The target is a guanylate cyclase from Nostoc, possibly a single domain of it: MLSPELLAKAFPFHFAFSRNREIVQTGEVLERISPEPLVGKLIEQHFQINRPKILIDFDAISKQPRALFILEFLHNGMQLKGQMMYQPEEEVIFFLGSPWITDTTSLAPLGIKLK

The starting binder is a nanobody, numbered sequentially rather than by an antibody convention: EVQLVESGGGLVQAGGSLRLSCAASGFTFSNFSFTWYRQAPGKEREWVAAINSEGNAIYADSVKGRFTISRDNSKNTVYLQMNSLKPEDTAVYYCNVFFVQSEDEIDDYWGQGTQVTVSS

Predicted structure:
């Protein structure tokens, strides 16, 4: 398994959770944008699975290794797309997600890019 | 143009109630999540509550059981019902909406705020 430090930089919006749905690890940016620490919290307190339509349950999610998941970060509504990767040695699931771009066709703000 | 306008603030005694409103325009209201923040003088902005497009709501621990966030898509308006108000709830309350334009370009929009003052 990649070190938590390396994984946090390579997948800045990732998180990992245990069988009891406890968040055990987060990406660097996801932690920064959260108004409170996420590690130690339950997934359902901060995220909603928008697709596929399954319960937030370790066994149910672990059986979907090839599905594309759309999650929503409830604190601000940011949607994340990615895969759920079960790691049996650590008994955790990693969500390797990235932001899903907001449809701007009904809004056309002339924003300045921040790089 | 995106606009968020907060209203409903005022002076209230401890234990009282207020309902804040956030009127939104310039985008498809029903597709977005909305957030209430607050900022007391000399303090950092504090996240209070959020509601998503489906009506699912979450709250900061400091306001759970006392505050209720809601939305009326027909009026393009978000509400914050504040009950059992305490002096520590005194702050300017801001409405916020969040956009993702790219993985590296995230913006949000803020209203001008409405003052809530809770006297002891």
């Amino acid at each position: 398994m990649l070190s938590p430090e390396l994984l946090a930089k390579a997948f800045p919006f990732h998180f990992a959770f245990s069988r009891n749905r406890e968040i055990v690890q987060t990406g660097e940016v996801l932690e920064r944008i959260s108004p409170e620490p996420l590690v130690g919290k339950l997934i359902e307190q901060h995220f909603q699975i928008n697709r596929p339509k399954i319960l937030i349950d370790f066994d149910a999610i672990s059986k979907q290794p090839r599905a594309l998941f759309i999650l929503e970060f409830l604190h601000n509504g940011m949607q994340l797309k990615g895969q759920m990767m079960y790691q049996p040695e650590e008994e955790v699931i990693f969500f390797l997600g990235s932001p899903w771009i907001t449809d701007t066709t009904s809004l056309a703000p002339l924003g300045i890019k921040l790089k | 143009e995106v606009q968020l306008v907060e209203s409903g603030g005022g002076l209230v005694q401890a234990g009282g109630s207020l309902r804040l409103s956030c009127a939104a325009s310039g985008f498809t209201f029903s597709n977005f999540s909305f957030t209430w923040y607050r900022q007391a003088p000399g303090k950092e902005r504090e996240w209070v509550a959020a509601i998503n497009s489906e009506g699912n709501a979450i709250y900061a621990d400091s306001v759970k059981g006392r505050f209720t966030i809601s939305r009326d898509n027909s009026k393009n308006t978000v509400y914050l019902q504040m009950n059992s108000l305490k002096p520590e709830d005194t702050a300017v309350y801001y409405c916020n909406v969040f956009f993702v334009q790219s993985e590296d370009e995230i913006d949000d929009y803020w209203g001008q705020g409405t003052q809530v003052t809770v006297s002891s």

At the site, the nanobody's CDR2 hydrogen bonds to the target's strand residues Q48 and E72, and the target's L74–N76 loop rests against binder T35, W47, A50, I58 and F98. CDR3 reaches across to target F13, P99 and I101, and shares the helix carrying target S106 and L107 with CDR1. All structures here, and every gain, loss or tie, are computed rather than measured. Each trial modifies the working design, the best so far, and is compared with it.

Once F98W and S102Y are made in the first trial, the binder is predicted to grip the target far more loosely. Binder F98 packs against target N76 and M78, while S102 only grazes target I101. Both replacements are bulkier and may not fit, but the variant has no reliable placement to inspect, and both are dropped.

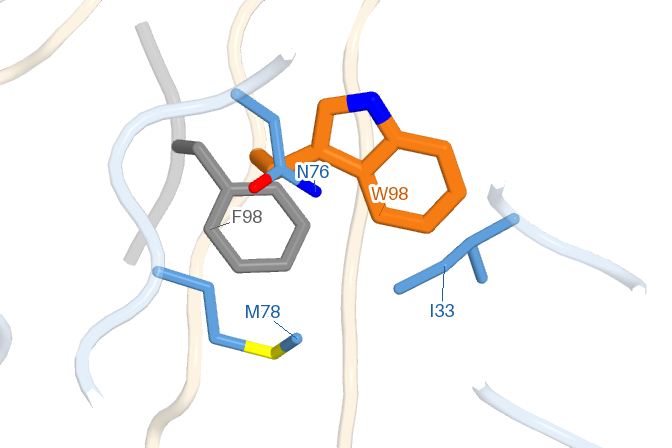
F98W near target I33, N76 and M78, with the old side chain gray, the new one orange and target residues blue. Each close-up shows one of several predicted models, with close polar atoms joined by dashes; the text counts only contacts that most of the models share.

The V100L, E105R variant is a much weaker binder in the prediction, with no settled pose. Binder V100 lies against target P99 and I101 and hydrogen bonds through its backbone to target T102; E105 has no steady partner. A longer leucine could disturb that close approach, though the charge reversal may matter too.

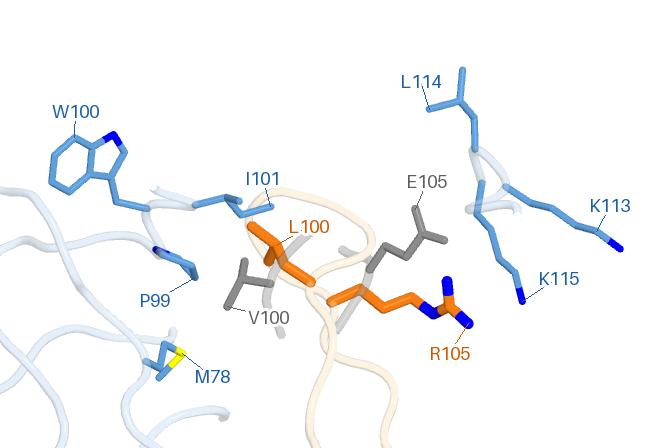
V100L and E105R, with target M78, P99, W100, I101 and K113–K115.

What N52L does is sharply reduce predicted binding, leaving no dependable model of the complex. The binder's asparagine hydrogen bonds to target Q48 and E72. Leucine is similar in size but cannot make those bonds, which suggests this spot needs polar chemistry.

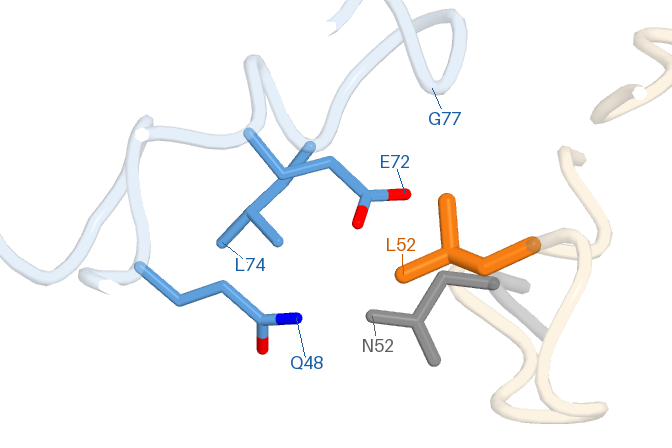
N52L beside target Q48, E72, L74 and G77.

If T35I and I106V are made, binding is expected to be far poorer. Binder T35 hydrogen bonds to the backbone of target H75, and I106 leans on target F13. Isoleucine removes the hydroxyl and valine shortens the reach; with no convincing pose, either could be responsible.

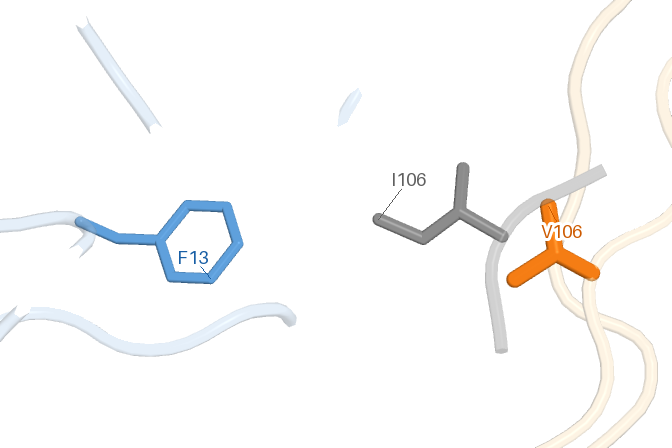
I106V laid onto the earlier design's pose, beside target F13.

With F99G and I106L in place, the modelled grip is much looser than the working design's, and the docking is uncertain. Glycine removes the ring that covers target L107 and makes CDR3 more flexible, while leucine reshapes the side chain facing target F13. The starting sequence remains the working design.

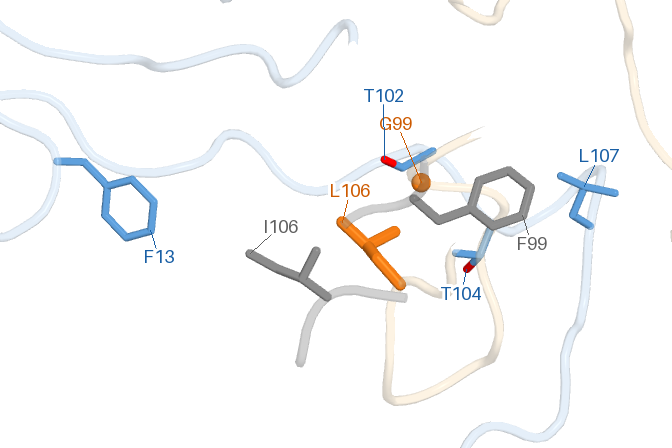
I106L and F99G laid onto the earlier pose, with target F13, T102, T104 and L107.

The F27T, Q101L variant is predicted to be a stronger binder, and becomes the working design. Binder position 27 trades packing on target L107 for a light touch on P109, and the new leucine brushes target L107 as well as I101. Binder V2 and F32 gain target L110, although F32 leaves target T102 and binder E103 loses its hydrogen bond to target S98. Better coverage of the helix's leucines may explain the gain.

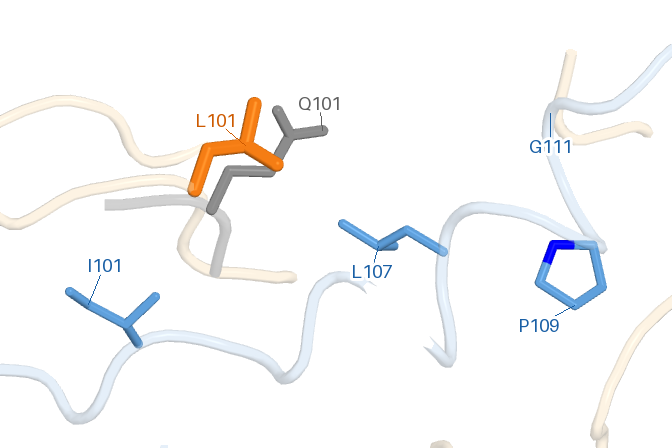
Q101L among target I101, L107, P109 and G111.

N52R cuts computed binding severely, and no clear pose emerges. Arginine might seem a natural partner for target E72, but it is much longer than asparagine. Together with the leucine result, this suggests that bonding to target Q48 and E72 takes a side chain both polar and short.

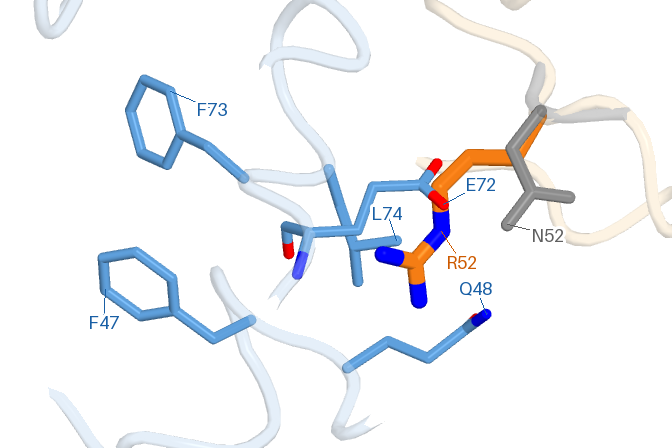
N52R laid onto the earlier pose, with target F47, Q48, E72, F73 and L74.

If L101I is made, predicted binding is comparable, so leucine stays. Either side chain just reaches target I101, and the other glancing contact moves from target L107 to L114. Contacts this loose probably discriminate little between isomers.

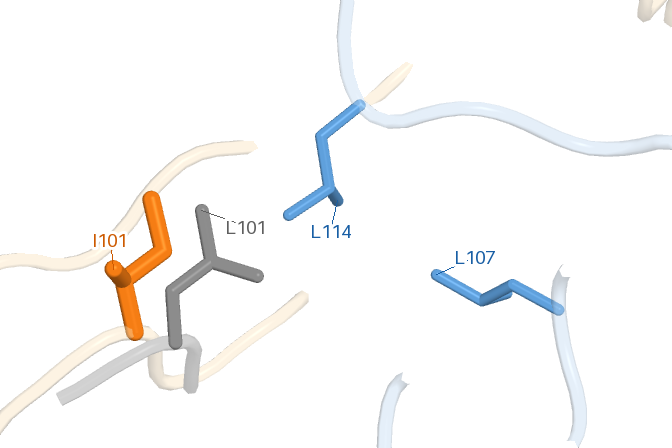
L101I with target L107 and L114.

Once F32R and D107Y are made, the binder is expected to hold the target more tightly, and both are carried forward. Binder F32 packs on target S106, L107 and L110, whereas arginine only skims S106. The aspartate has no steady contact, but tyrosine lays its ring on target I112. The pose shifts: binder N31 bonds to target D103 and V100 meets target F13, while binder S33 releases target E72, F98 leaves target M78, and D61 escapes the like charge of target E36. With so much moving, neither substitution can take sole credit.

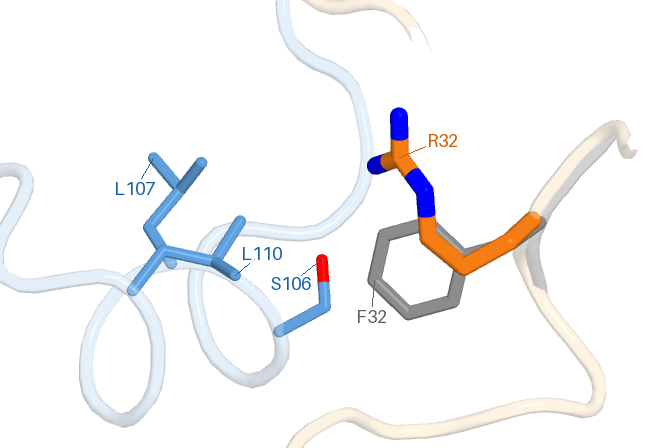
F32R beside target S106, L107 and L110.

The F98G, Y107Q variant is essentially no different in computed binding, and is not kept. Packing on target I33 and N76 from binder position 98, and on target I112 from 107, dwindles to faint touches. Binder S33 picks up target N76 and L101 picks up target L107, which may compensate, though binder W47 and V100 also lose contacts. Neither ring appears indispensable in this setting.

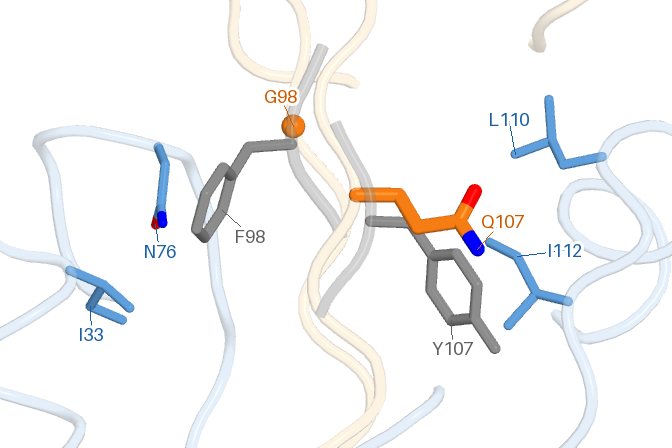
F98G and Y107Q, with target I33, N76, L110 and I112.

What N56G and F99M do together is reduce predicted binding. Glycine forfeits the hydrogen bond to target Q48, and methionine abandons target L107, L110 and I112 for D103. In the shifted pose binder V2 also loses target L110. A new salt bridge from binder R32 to target D103 and extra packing by binder F98 apparently cannot make up the difference.

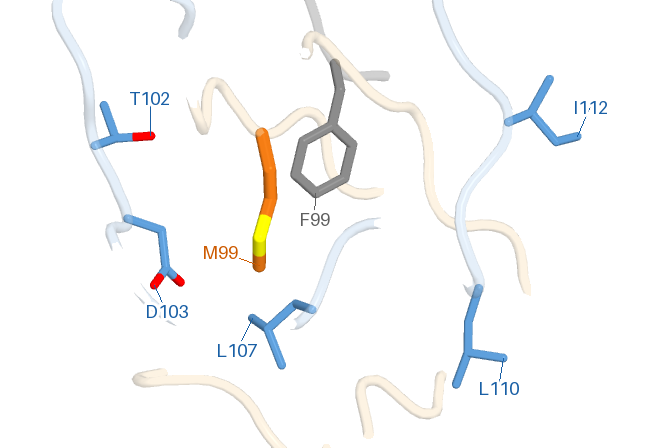
F99M with target T102, D103, L107, L110 and I112.

If I58L and Y107D are made, binding is likely to be far poorer. Leucine keeps the packing on target L74 and H75, but aspartate loses target I112. The pose moves, and binder F99, V100 and L101 lose target I112, F13 and I101 respectively. Since glutamine at 107 is tolerated, a charge near this nonpolar surface is a plausible cause, though I58L is not cleared.

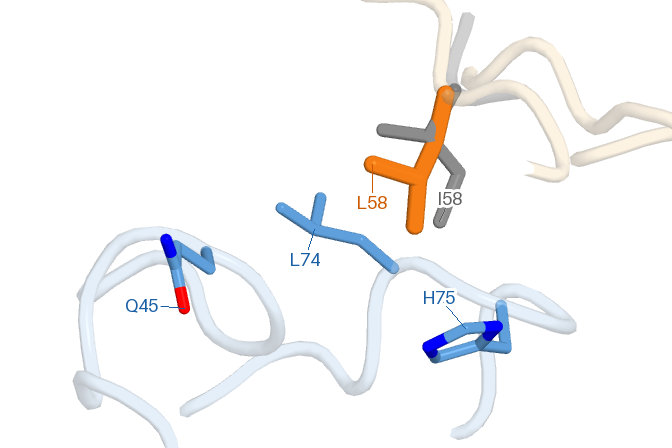
I58L against target Q45, L74 and H75.

Once T27F is made, the binder is predicted to grip about as tightly as before, and threonine stays. The restored ring only grazes target P109, while threonine lightly touches target S106, P109 and L110; elsewhere there are both gains and losses. This hints that Q101L drove the earlier improvement, although the surrounding sequence has since changed.

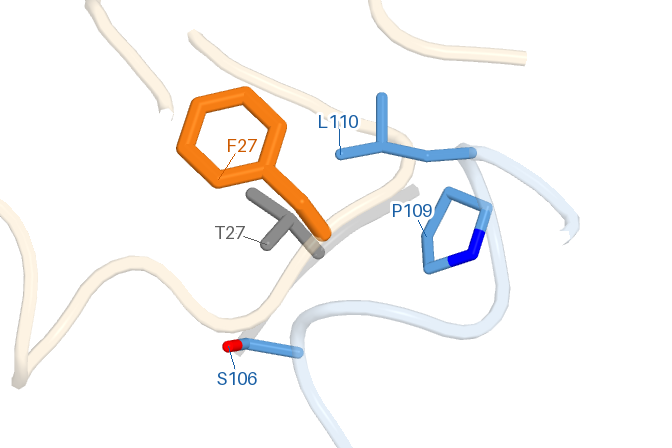
T27F near target S106, P109 and L110.

The T28I, F99I variant is a stronger binder by prediction, and becomes the working design. Binder position 28 goes from skimming target S106 to no steady contact. I99 keeps target L107 and L110 but gives up I112, and binder R32 now hydrogen bonds to target S106 as N31 comes off target D103. A compact, branched hydrophobe may suit the helix better than glycine, methionine or a ring, but position 99 never changes alone.

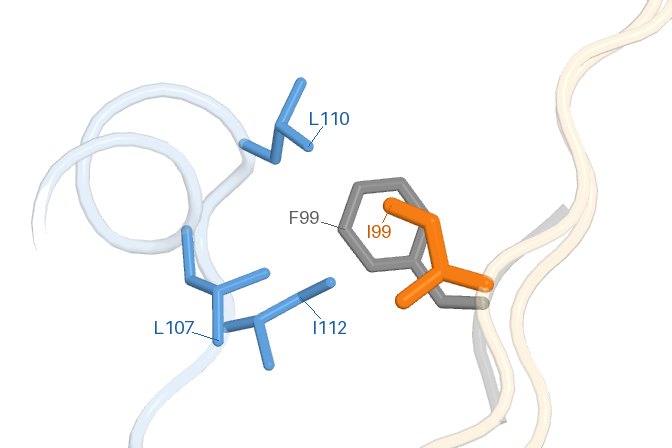
F99I with target L107, L110 and I112.

N31Y and L101W greatly reduce modelled binding. The tyrosine adds only a brush with target T102. Binder L101 packs on target I101 and L114, whereas tryptophan lies on target D103, S106 and P109 in a shifted pose. Despite new contacts from binder N52 and V100, V2, T27 and R32 lose their hold on the target helix, perhaps displaced by the large indole.

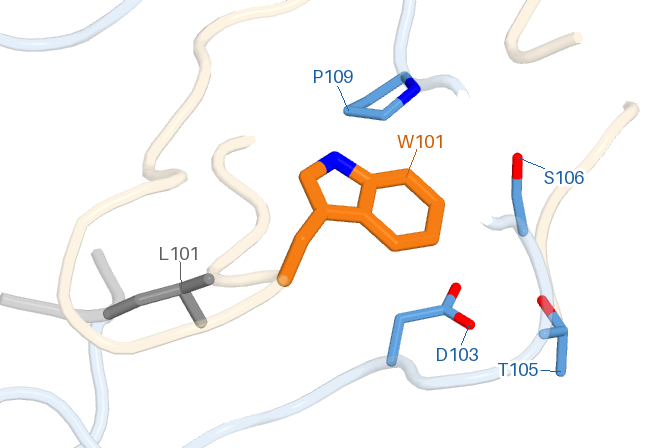
L101W with target D103, T105, S106 and P109, the old binder laid onto the new pose.

If E103N and Y109I are made, predicted binding is much poorer. Binder E103 packs on target V29, while the shorter asparagine only just reaches target P99; isoleucine loses the tyrosine's slight contact with target L110 and I112. The pose shifts, taking binder V100 off target F13, L101 off target I101 and T27 off target P109. The original residues may help position CDR3, and both stay.

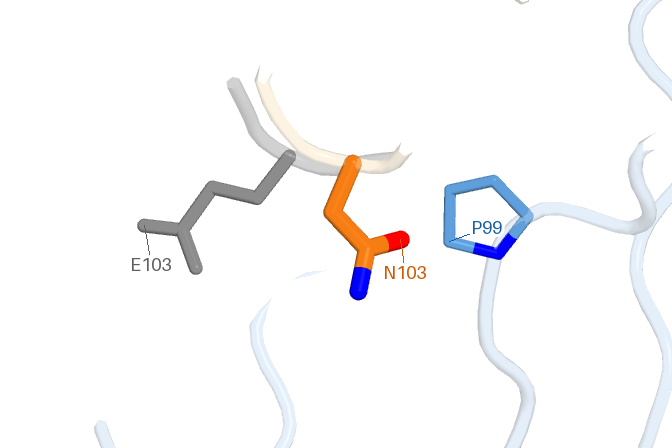
E103N near target P99, the old binder laid onto the new pose.

With F98M made, the binder is predicted to grip more tightly, and the substitution is kept. Methionine packs on target I33 and N76 just as phenylalanine does, but binder S33 now packs on target N76 and bonds to the backbone of target G77, and binder Y37 meets target P35. A slimmer, flexible side chain probably lets these neighbours settle closer. That would fit the paired trials, where tryptophan fares badly and glycine, which offers room but little packing, breaks even.

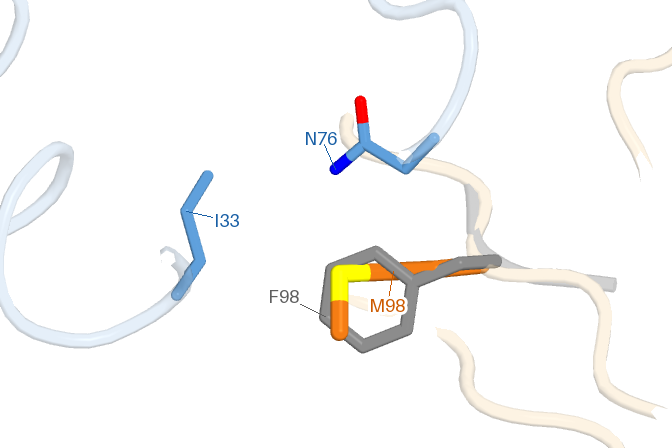
F98M against target I33 and N76.

The best design overall carries F27T, T28I, F32R, F98M, F99I, Q101L and D107Y, and is predicted to bind far better than the start, with a well-defined interface: EVQLVESGGGLVQAGGSLRLSCAASGTIFSNRSFTWYRQAPGKEREWVAAINSEGNAIYADSVKGRFTISRDNSKNTVYLQMNSLKPEDTAVYYCNVMIVLSEDEIYDYWGQGTQVTVSS

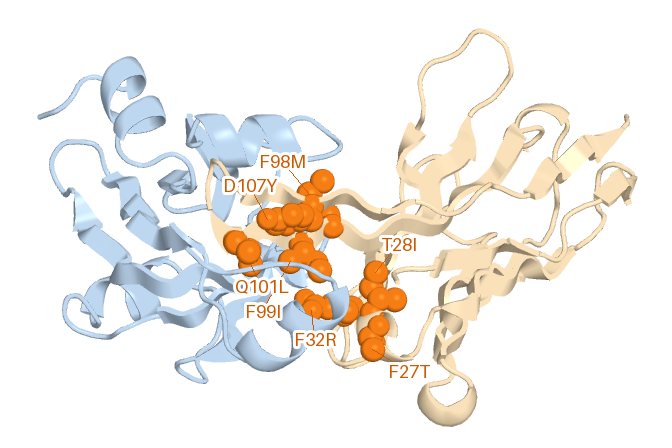
The whole final complex, target pale blue and binder pale orange, with side chains that differ from the start as orange spheres.

For this target, the predictions favor a polar anchor beside broad nonpolar packing. Keep a short hydrogen-bonding residue at binder 52 for target Q48 and E72, supported by binder E54 and N56. Around target H75, keep the hydroxyl of binder T35 and the packing of W47, A50 and I58. Binder 98 does best with a slim hydrophobe against target I33 and N76.

Along the rest of CDR3, the predictions favor modest aliphatic side chains at 99 to 101, facing target F13, M78, I101 and L107, with E103 reaching target P12, F13 and V29, and an uncharged residue at 107 by target I112. Binder V2 and R32 hold the helix at target L110 and S106, while binder 27 accepts threonine or phenylalanine. The clearest things to avoid are leucine and arginine at binder 52. Tryptophan at 98 or 101, glycine or methionine at 99, aspartate at 107 and changes to V100 or I106 also look unfavorable, though that evidence comes only from paired substitutions.